Client: What surface does the binder cover on this bacterial HTH marR-type domain-containing protein?

Target: MAADPETLTDLFANETLGAPENAVGFVLWRVLHRYVREVDRALEPVDLTHLQFTALALAAWMARSGEAVTQTDLARFGDIHPMQVSLLLKALEAKGMVRRSRHASDTRAKLIEVTDAGVAALRKAMPLAIEVQHRLFGREGQPGGPLLAALLATDLGDKPATEREGARKTHRRPTTPRGG

Starting minibinder: NERKERIREEYSMEQNQLFEEYLEAVEEVYASTDDDDDEEEEDRKMLEALQQYLQQEQQLYQLYLQALQ

Predicted starting complex, target first:
């Protein structure tokens, strides 16, 4: 038996946030779903999915300093499950856009290098992804805009806004020696 | 409500710690698989680490719900 309209109305009036547009989780879900679909479409000509582009771009960003970038660093920074990161990197490596290697002295570390082909792919993909971002979010989602500011505040939670990497405040490794 | 806010903050911190432990488990998988290992062995161990993490996260969530009562 389908619920009648009055029962459904009462449910939302008395037992929820009133309406779907009052639920930040639902609004975020709709916006993210649309954004991902639009980026996937825009990036088809460059042979990248939204997630592959994101992983590639984050890896390149992290490598700016010259410090080694590991698969677990990428998972932590992007808030992406390690198994998904591994699948994304395998796909990117098959396309020649990244290279993976094992750290010579730290067997727990799998290193990621963005290749020249990966950089070339990013140069093609970045303007396309930015166009989608501008079209969907407008000036409010640009640097300095109120939408981006609100999202950054939520992403950092109670932590100071000075933490640029988006890292959660946890110890990186036990200080007790274990061949680290 | 200060109590409930403290419980939520503690849960968030414990979630972060659990995720870091999961990343450490993943690093142990990498350490235990050679360069010549087939991807099936690594994928199986990675799946086991993920399943353990999800079970632990569910247990943590149940304790959180009980604490909110």
């Amino acid at each position: 038996m389908a619920a009648d309209p009055e029962t459904l109305t009462d449910l939302f009036a008395n037992e929820t946030l009133g309406a779907p547009e009052n639920a930040v989780g639902f609004v975020l879900w709709r916006v993210l779903h649309r954004y991902v679909r639009e980026v996937d479409r825009a990036l088809e000509p460059v042979d990248l999915t939204h997630l592959q582009f994101t992983a590639l771009a984050l890896a390149a960003w992290m490598a700016r300093s010259g410090e080694a970038v590991t698969q677990t660093d990428l998972a932590r920074f992007g808030d992406i499950h390690p198994m998904q990161v591994s699948l994304l990197l395998k796909a990117l490596e098959a396309k020649g856009m990244v290279r993976r290697s094992r750290h010579a002295s730290d067997t727990r570390a799998k290193l990621i290098e963005v290749t020249d082909a990966g950089v070339a792919a990013l140069r093609k993909a970045m303007p396309l992804a930015i166009e989608v971002q501008h079209r969907l979010f407008g000036r409010e989602g640009q640097p300095g805009g109120p939408l981006l500011a609100a999202l950054l505040a939520t992403d950092l939670g109670d932590k100071p806004a000075t933490e640029r990497e988006g890292a959660r405040k946890t110890h990186r490794r036990p200080t007790t020696p274990r061949g680290g | 409500n200060e109590r409930k806010e403290r419980i939520r903050e503690e849960y968030s911190m414990e979630q972060n710690q659990l995720f870091e432990e999961y990343l450490e488990a993943v690093e142990e998988v990498y350490a235990s698989t050679d360069d010549d290992d087939d991807e099936e062995e690594e994928d199986r161990k990675m799946l086991e680490a993920l399943q353990q993490y999800l079970q632990q996260e569910q247990q943590l969530y149940q304790l959180y719900l009980q604490a909110l009562q």

Consultant: Its two helices cover a helical patch and the neighbouring strands and loops, rich in arginine and lysine. All structures and binding outcomes here are computed, not measured. Residues numbered above 69 are the target's; the rest are the binder's.

Client: Is p.Glu39Asp a favourable mutation?

Consultant: It is predicted to be neutral, so Glu39 stays. The shorter acid, on the second helix, gives up a salt bridge to target Lys90 at no evident cost.

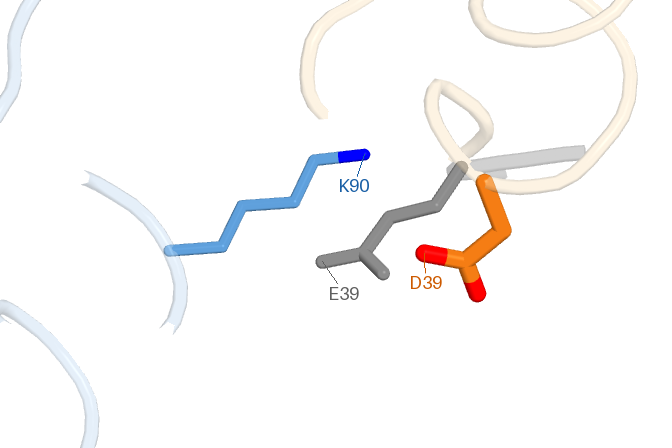
Position 39 in p.Glu39Asp beside Lys90, with the old side chain gray, the new orange and target residues blue. Here and below, any dashes link polar atoms that lie close in one sampled model; the description keeps to bonds found in a majority of the models.

Client: What's the likely effect of p.Asp34Ala?

Consultant: A predicted gain, making this the running best. Asp34 only grazes target Arg102, whereas alanine rests against Thr107. The binder shifts, and its Asp37 and Glu42 form salt bridges to Arg102, perhaps because the small methyl allows a better fit.

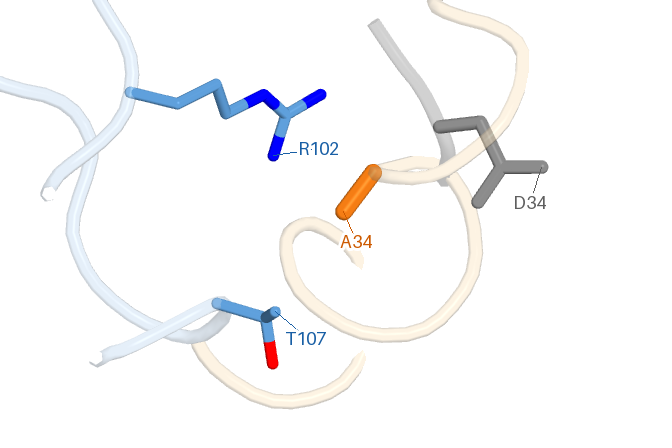
p.Asp34Ala with target Arg102 and Thr107.

Client: Does p.Glu24Asp tighten or loosen the modelled complex?

Consultant: Neither, so Glu24 remains. The binder shifts and a marginal contact with target Arg108 becomes a salt bridge, possibly redundant because Glu27 and Glu28 already pair with that arginine.

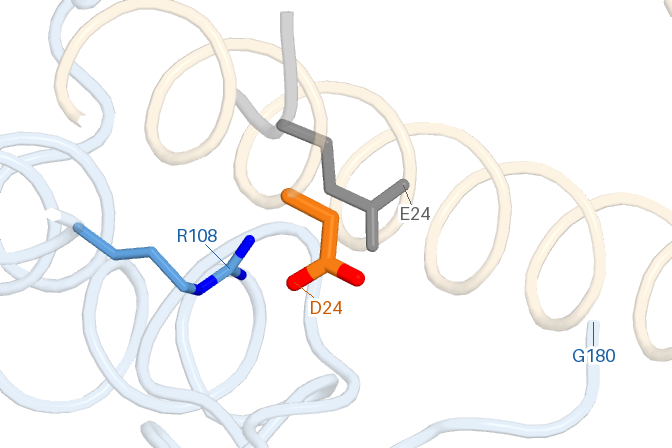
p.Glu24Asp with target Arg108 and Gly180.

Client: Does p.Ser12Arg with p.Leu50Gln at least match the running best?

Consultant: It surpasses it in prediction, and both carry forward. Position 12 has no lasting target contact, and position 50 skims His81 and Met83, before and after. The binder shifts, bringing Ala34 against Arg102 and Asp43 against Met83, but neither mutation's own contacts explain the gain.

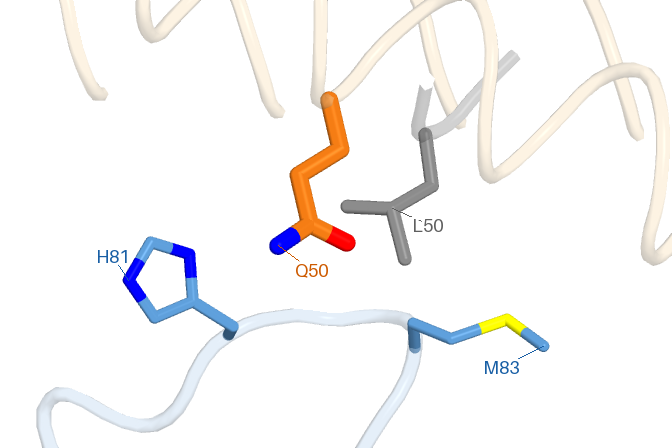
p.Leu50Gln with target His81 and Met83.

Client: Does pairing p.Glu24Ala with p.Glu27Asp improve or spoil binding?

Consultant: It spoils predicted binding and is dropped. Ala24 loses a faint contact with target Arg108. Asp27 still hydrogen-bonds to Thr72 but lets go of Arg108, plausibly for lack of reach. Ala31 also parts from Thr107, and Thr33 loses a hydrogen bond to Arg102.

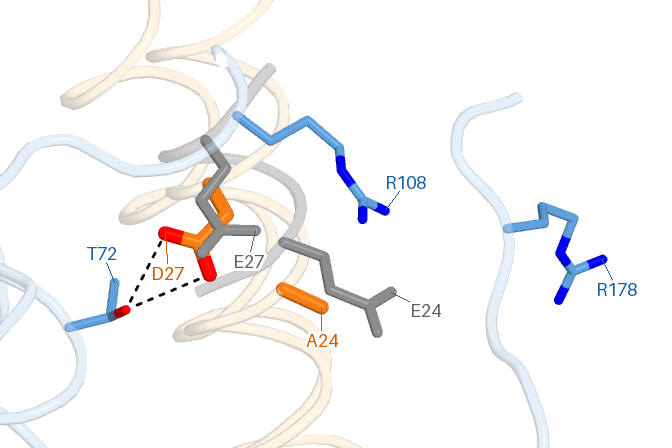
p.Glu27Asp and p.Glu24Ala with target Thr72, Arg108 and Arg178.

Client: Is binding better or worse with p.Glu27Val and p.Tyr53His?

Consultant: Worse, by prediction, so neither stays. Valine still touches target Thr72 and Arg108 but cannot supply the hydrogen bond or salt bridge. On the second helix, the smaller His53 retains little of tyrosine's contact with His81. Either loss could matter.

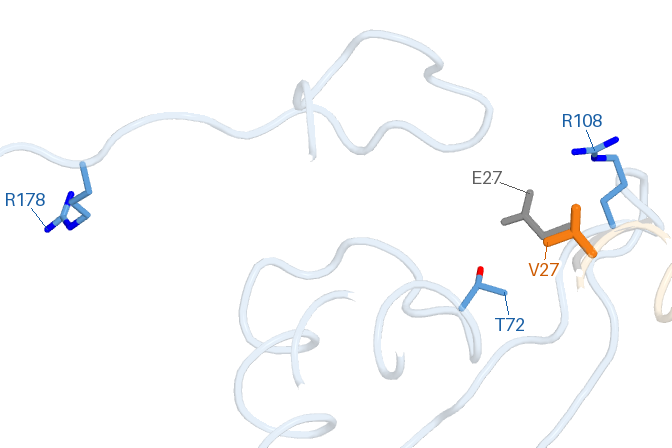
p.Glu27Val with target Thr72, Arg108 and Arg178.

Client: Is p.Phe19Trp favourable?

Consultant: Yes, the prediction makes it the running best. Phenylalanine, on the first helix, only brushes the target, while tryptophan lies against the loop of Asp79, Ile80 and His81, probably because its larger ring spans the gap. Tyr22 also gains a hydrogen bond to His81, and Leu23 reaches Thr72.

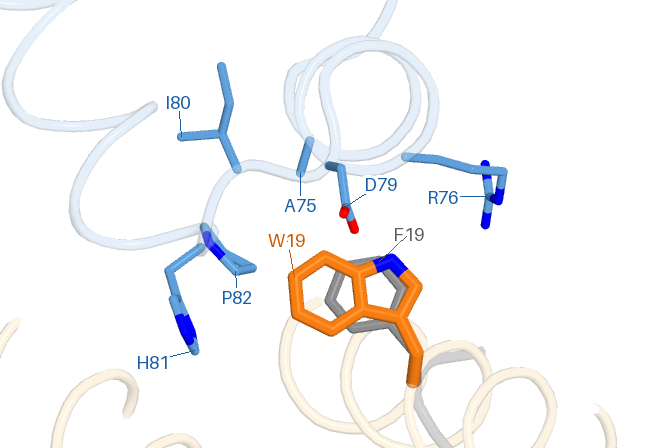
p.Phe19Trp with target Ala75, Arg76, Asp79, Ile80, His81 and Pro82.

Client: What should I expect from p.Tyr30Glu with p.Ala31Glu?

Consultant: A large predicted loss, so both are discarded. Tyr30 hydrogen-bonds to target Gln71 and lies against Arg108 and Lys110, while Ala31 makes a backbone hydrogen bond with Thr107. The variant cannot be placed reliably. Acids may suit a basic surface, but apparently cannot replace this close fit.

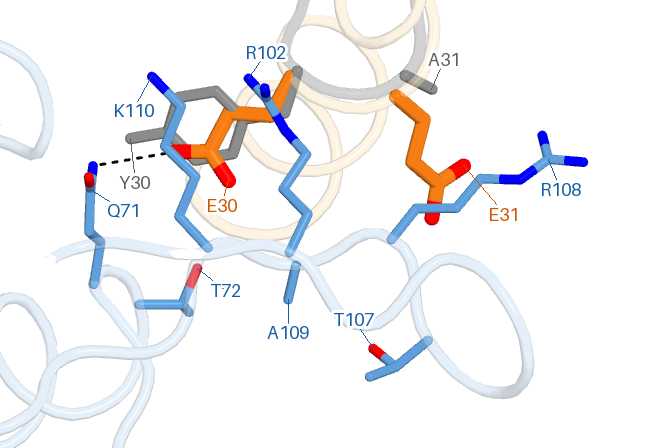
p.Tyr30Glu and p.Ala31Glu with target Gln71, Thr72, Arg102 and Thr107 through Lys110.

Client: Do p.Glu27Asn and p.Ala31Tyr tighten or loosen the complex?

Consultant: They loosen the modelled complex greatly and are rejected. Neutral Asn27 holds target Thr72 but loses Arg108. Tyr31 touches Arg108 yet loses the backbone bond to Thr107, suggesting its bulk holds the chains apart.

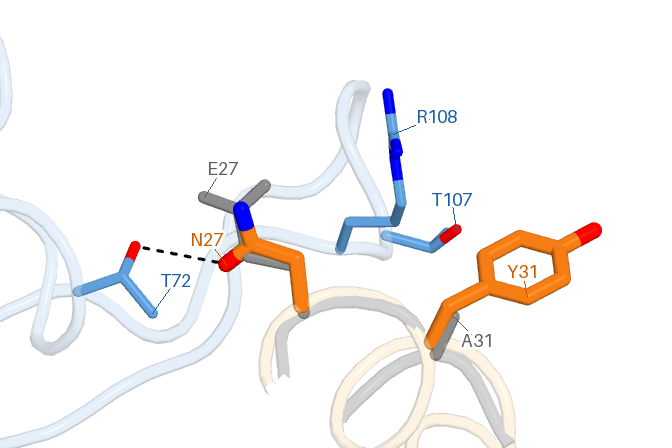
p.Glu27Asn and p.Ala31Tyr with target Thr72, Thr107 and Arg108.

Client: Does p.Tyr30His measure up to the running best?

Consultant: No, it is predicted to fall short, so tyrosine stays. Histidine keeps contact with target Arg108 and Lys110 and adds a hydrogen bond to Arg108's backbone, but loses Gln71, probably being too short. The bonds from Tyr22 to His81 and Glu27 to Thr72 also disappear.

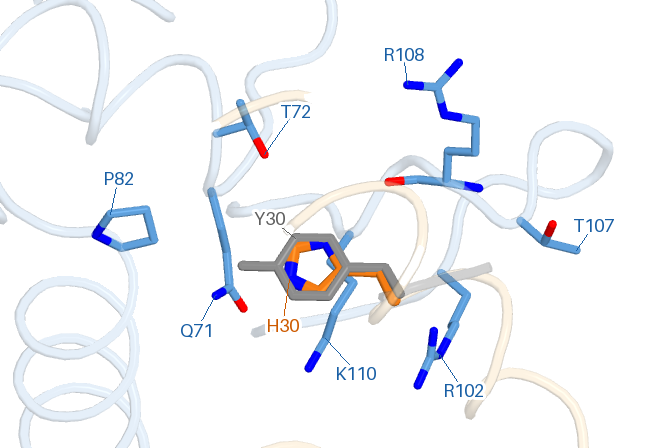
p.Tyr30His with target Gln71, Thr72, Pro82, Arg102, Thr107, Arg108 and Lys110.

Client: Would p.Tyr22His with p.Ala34Asp help or harm binding?

Consultant: They harm predicted binding severely, and neither is kept. His22 stays against target Pro82 but loses the hydrogen bond to His81. Asp34 reverses the earlier alanine mutation, giving up Thr107, while Thr33 and Glu42 release Arg102. That reversal probably contributes.

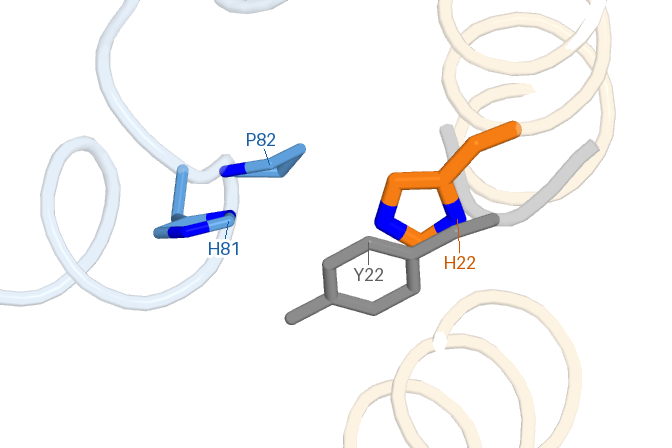
p.Tyr22His with target His81 and Pro82.

Client: Does p.Glu28Pro leave binding better or worse?

Consultant: Far worse in the model, so Glu28 stays. Its salt bridge to target Arg108 vanishes, and proline, lacking a backbone amide hydrogen, probably distorts the first helix. Glu20, Leu23 and Met46 also lose packing against Arg76, Thr72 and Pro82, respectively.

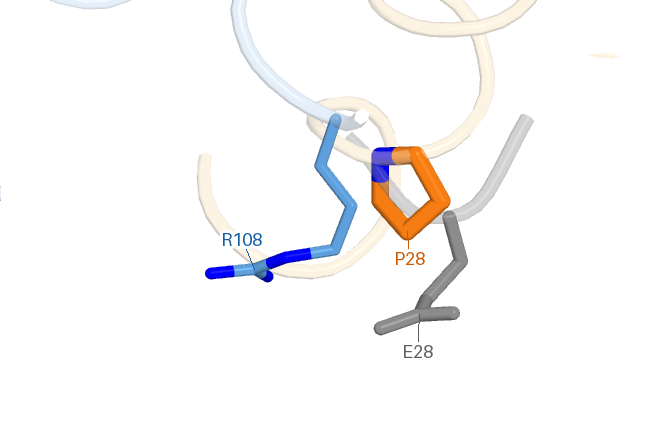
p.Glu28Pro with target Arg108.

Client: Is p.Glu27Gln with p.Met46Arg a favourable change?

Consultant: No, it is predicted to be strongly unfavourable and is set aside. No trustworthy placement emerges, so reasons are tentative. Glutamine removes the charge that pairs with target Arg108, and arginine puts a charge where methionine meets nonpolar Pro82 and Met83.

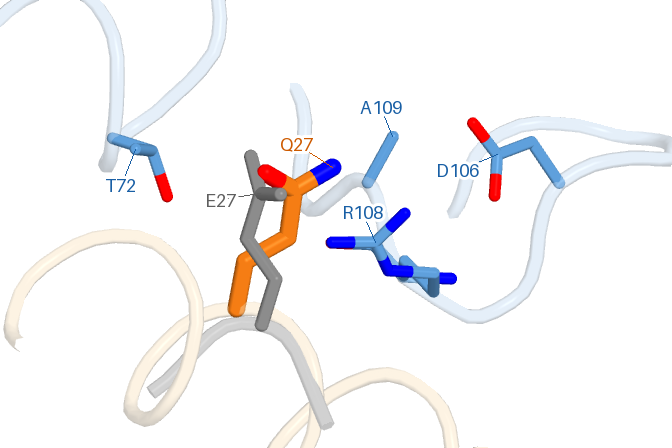
p.Glu27Gln, overlaid on the earlier design's pose, with target Thr72, Asp106, Arg108 and Ala109.

Client: What is p.Ala31Gln likely to do?

Consultant: Weaken predicted binding greatly, so alanine remains. Glutamine loses the backbone bond and most contact with target Thr107, and Glu27 separates from Arg108. With the glutamate and tyrosine variants, this single mutation suggests there is little room here.

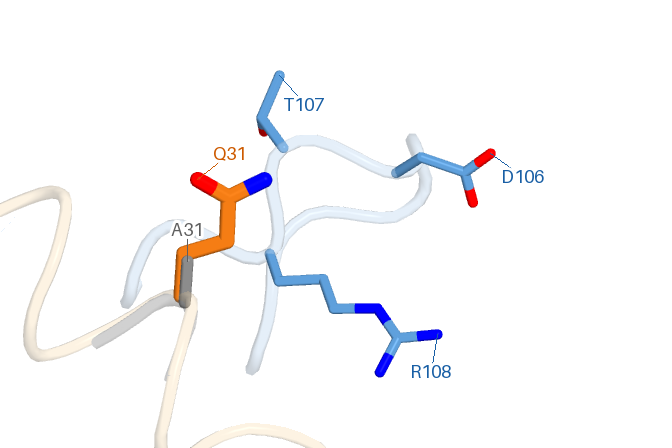
p.Ala31Gln with target Asp106, Thr107 and Arg108.

Client: Do p.Leu23Ile and p.Glu39Arg make the complex tighter or looser?

Consultant: Looser, as modelled, so both are dropped. Isoleucine keeps leucine's contacts with target Thr72, Arg76 and Pro82. Glu39, by now paired with Arg100, becomes a positive charge near Lys90, and Asp43 loses its bridge to that lysine. Repulsion is plausible, though not isolated, and Glu27's new bridge to Arg76 does not compensate.

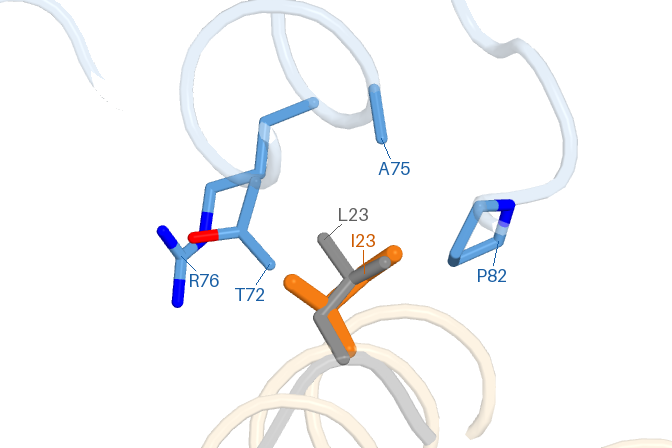
p.Leu23Ile with target Thr72, Ala75, Arg76 and Pro82.

Client: Is p.Met46Ile with p.Leu54Glu at least as good as the running best?

Consultant: Yes, it is predicted to surpass it and takes its place. Ile46 keeps methionine's nonpolar contacts with target Pro82 and Met83, while Glu54 sheds a slight contact with His81. Tyr22 now settles against His81 and Leu47 against Met83. The fit may be snugger, but neither mutation can take sole credit.

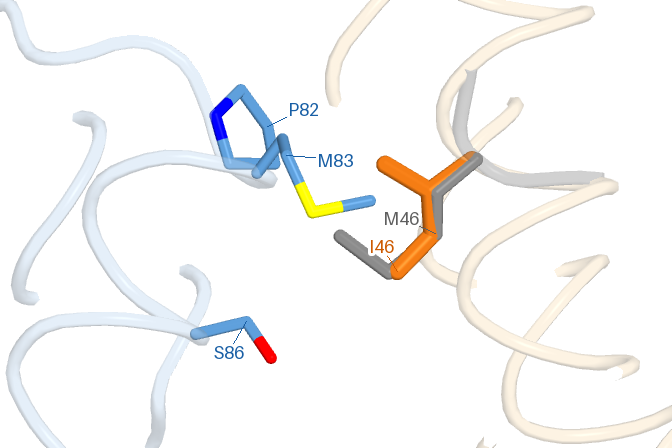
p.Met46Ile with target Pro82, Met83 and Ser86.

Client: Do p.Asp43Pro and p.Leu47Trp improve or spoil binding?

Consultant: They spoil predicted binding badly and are not kept. Pro43 loses the salt bridge to target Lys90, and both positions largely withdraw from Met83. The binder shifts, breaking Thr33's and Asp37's links to Arg102 and Glu39's to Arg100. Proline may disturb the second helix, or tryptophan may be too bulky.

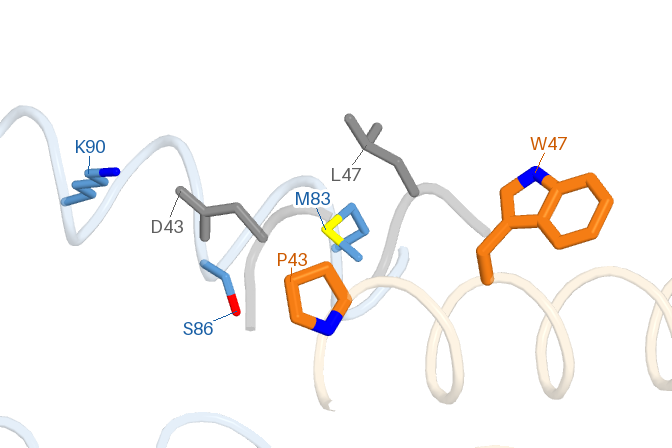
p.Asp43Pro and p.Leu47Trp with target Met83, Ser86 and Lys90.

Client: Which design comes out best overall?

Consultant: The one combining p.Ser12Arg, p.Phe19Trp, p.Asp34Ala, p.Met46Ile, p.Leu50Gln and p.Leu54Glu. It is predicted to bind far better than the starting design, with a confidently modelled interface.

Final design: NERKERIREEYRMEQNQLWEEYLEAVEEVYASTADDDDEEEEDRKILEAQQQYEQQEQQLYQLYLQALQ

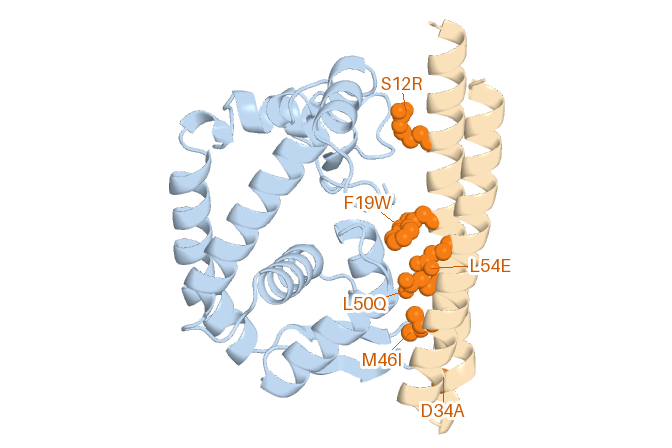
The final complex, with the target pale blue, the binder pale orange and side chains differing from the start as orange spheres.

Client: So what does this target want from a binder?

Consultant: The predictions favor aromatic and nonpolar side chains around target residues 79 to 83: Trp19 on the loop, Tyr22 and Tyr53 at His81, and Leu23, Val26, Ile46 and Leu47 over Pro82 or Met83. Further along the first helix, they favor Glu27 spanning Thr72 and Arg108, Tyr30 reaching Gln71, and small alanines at 31 and 34 beside Thr107. Acids at 20, 28, 37, 39, 42 and 43 meet the surrounding arginines and lysines, though not every salt bridge adds predicted strength.

They argue against bulk at 31, aspartate at 34, histidine at 30 and proline within the helices. Shortening or neutralising Glu27, or placing arginine at 39 or 46, also looks unwise, although those changes appear only alongside other mutations.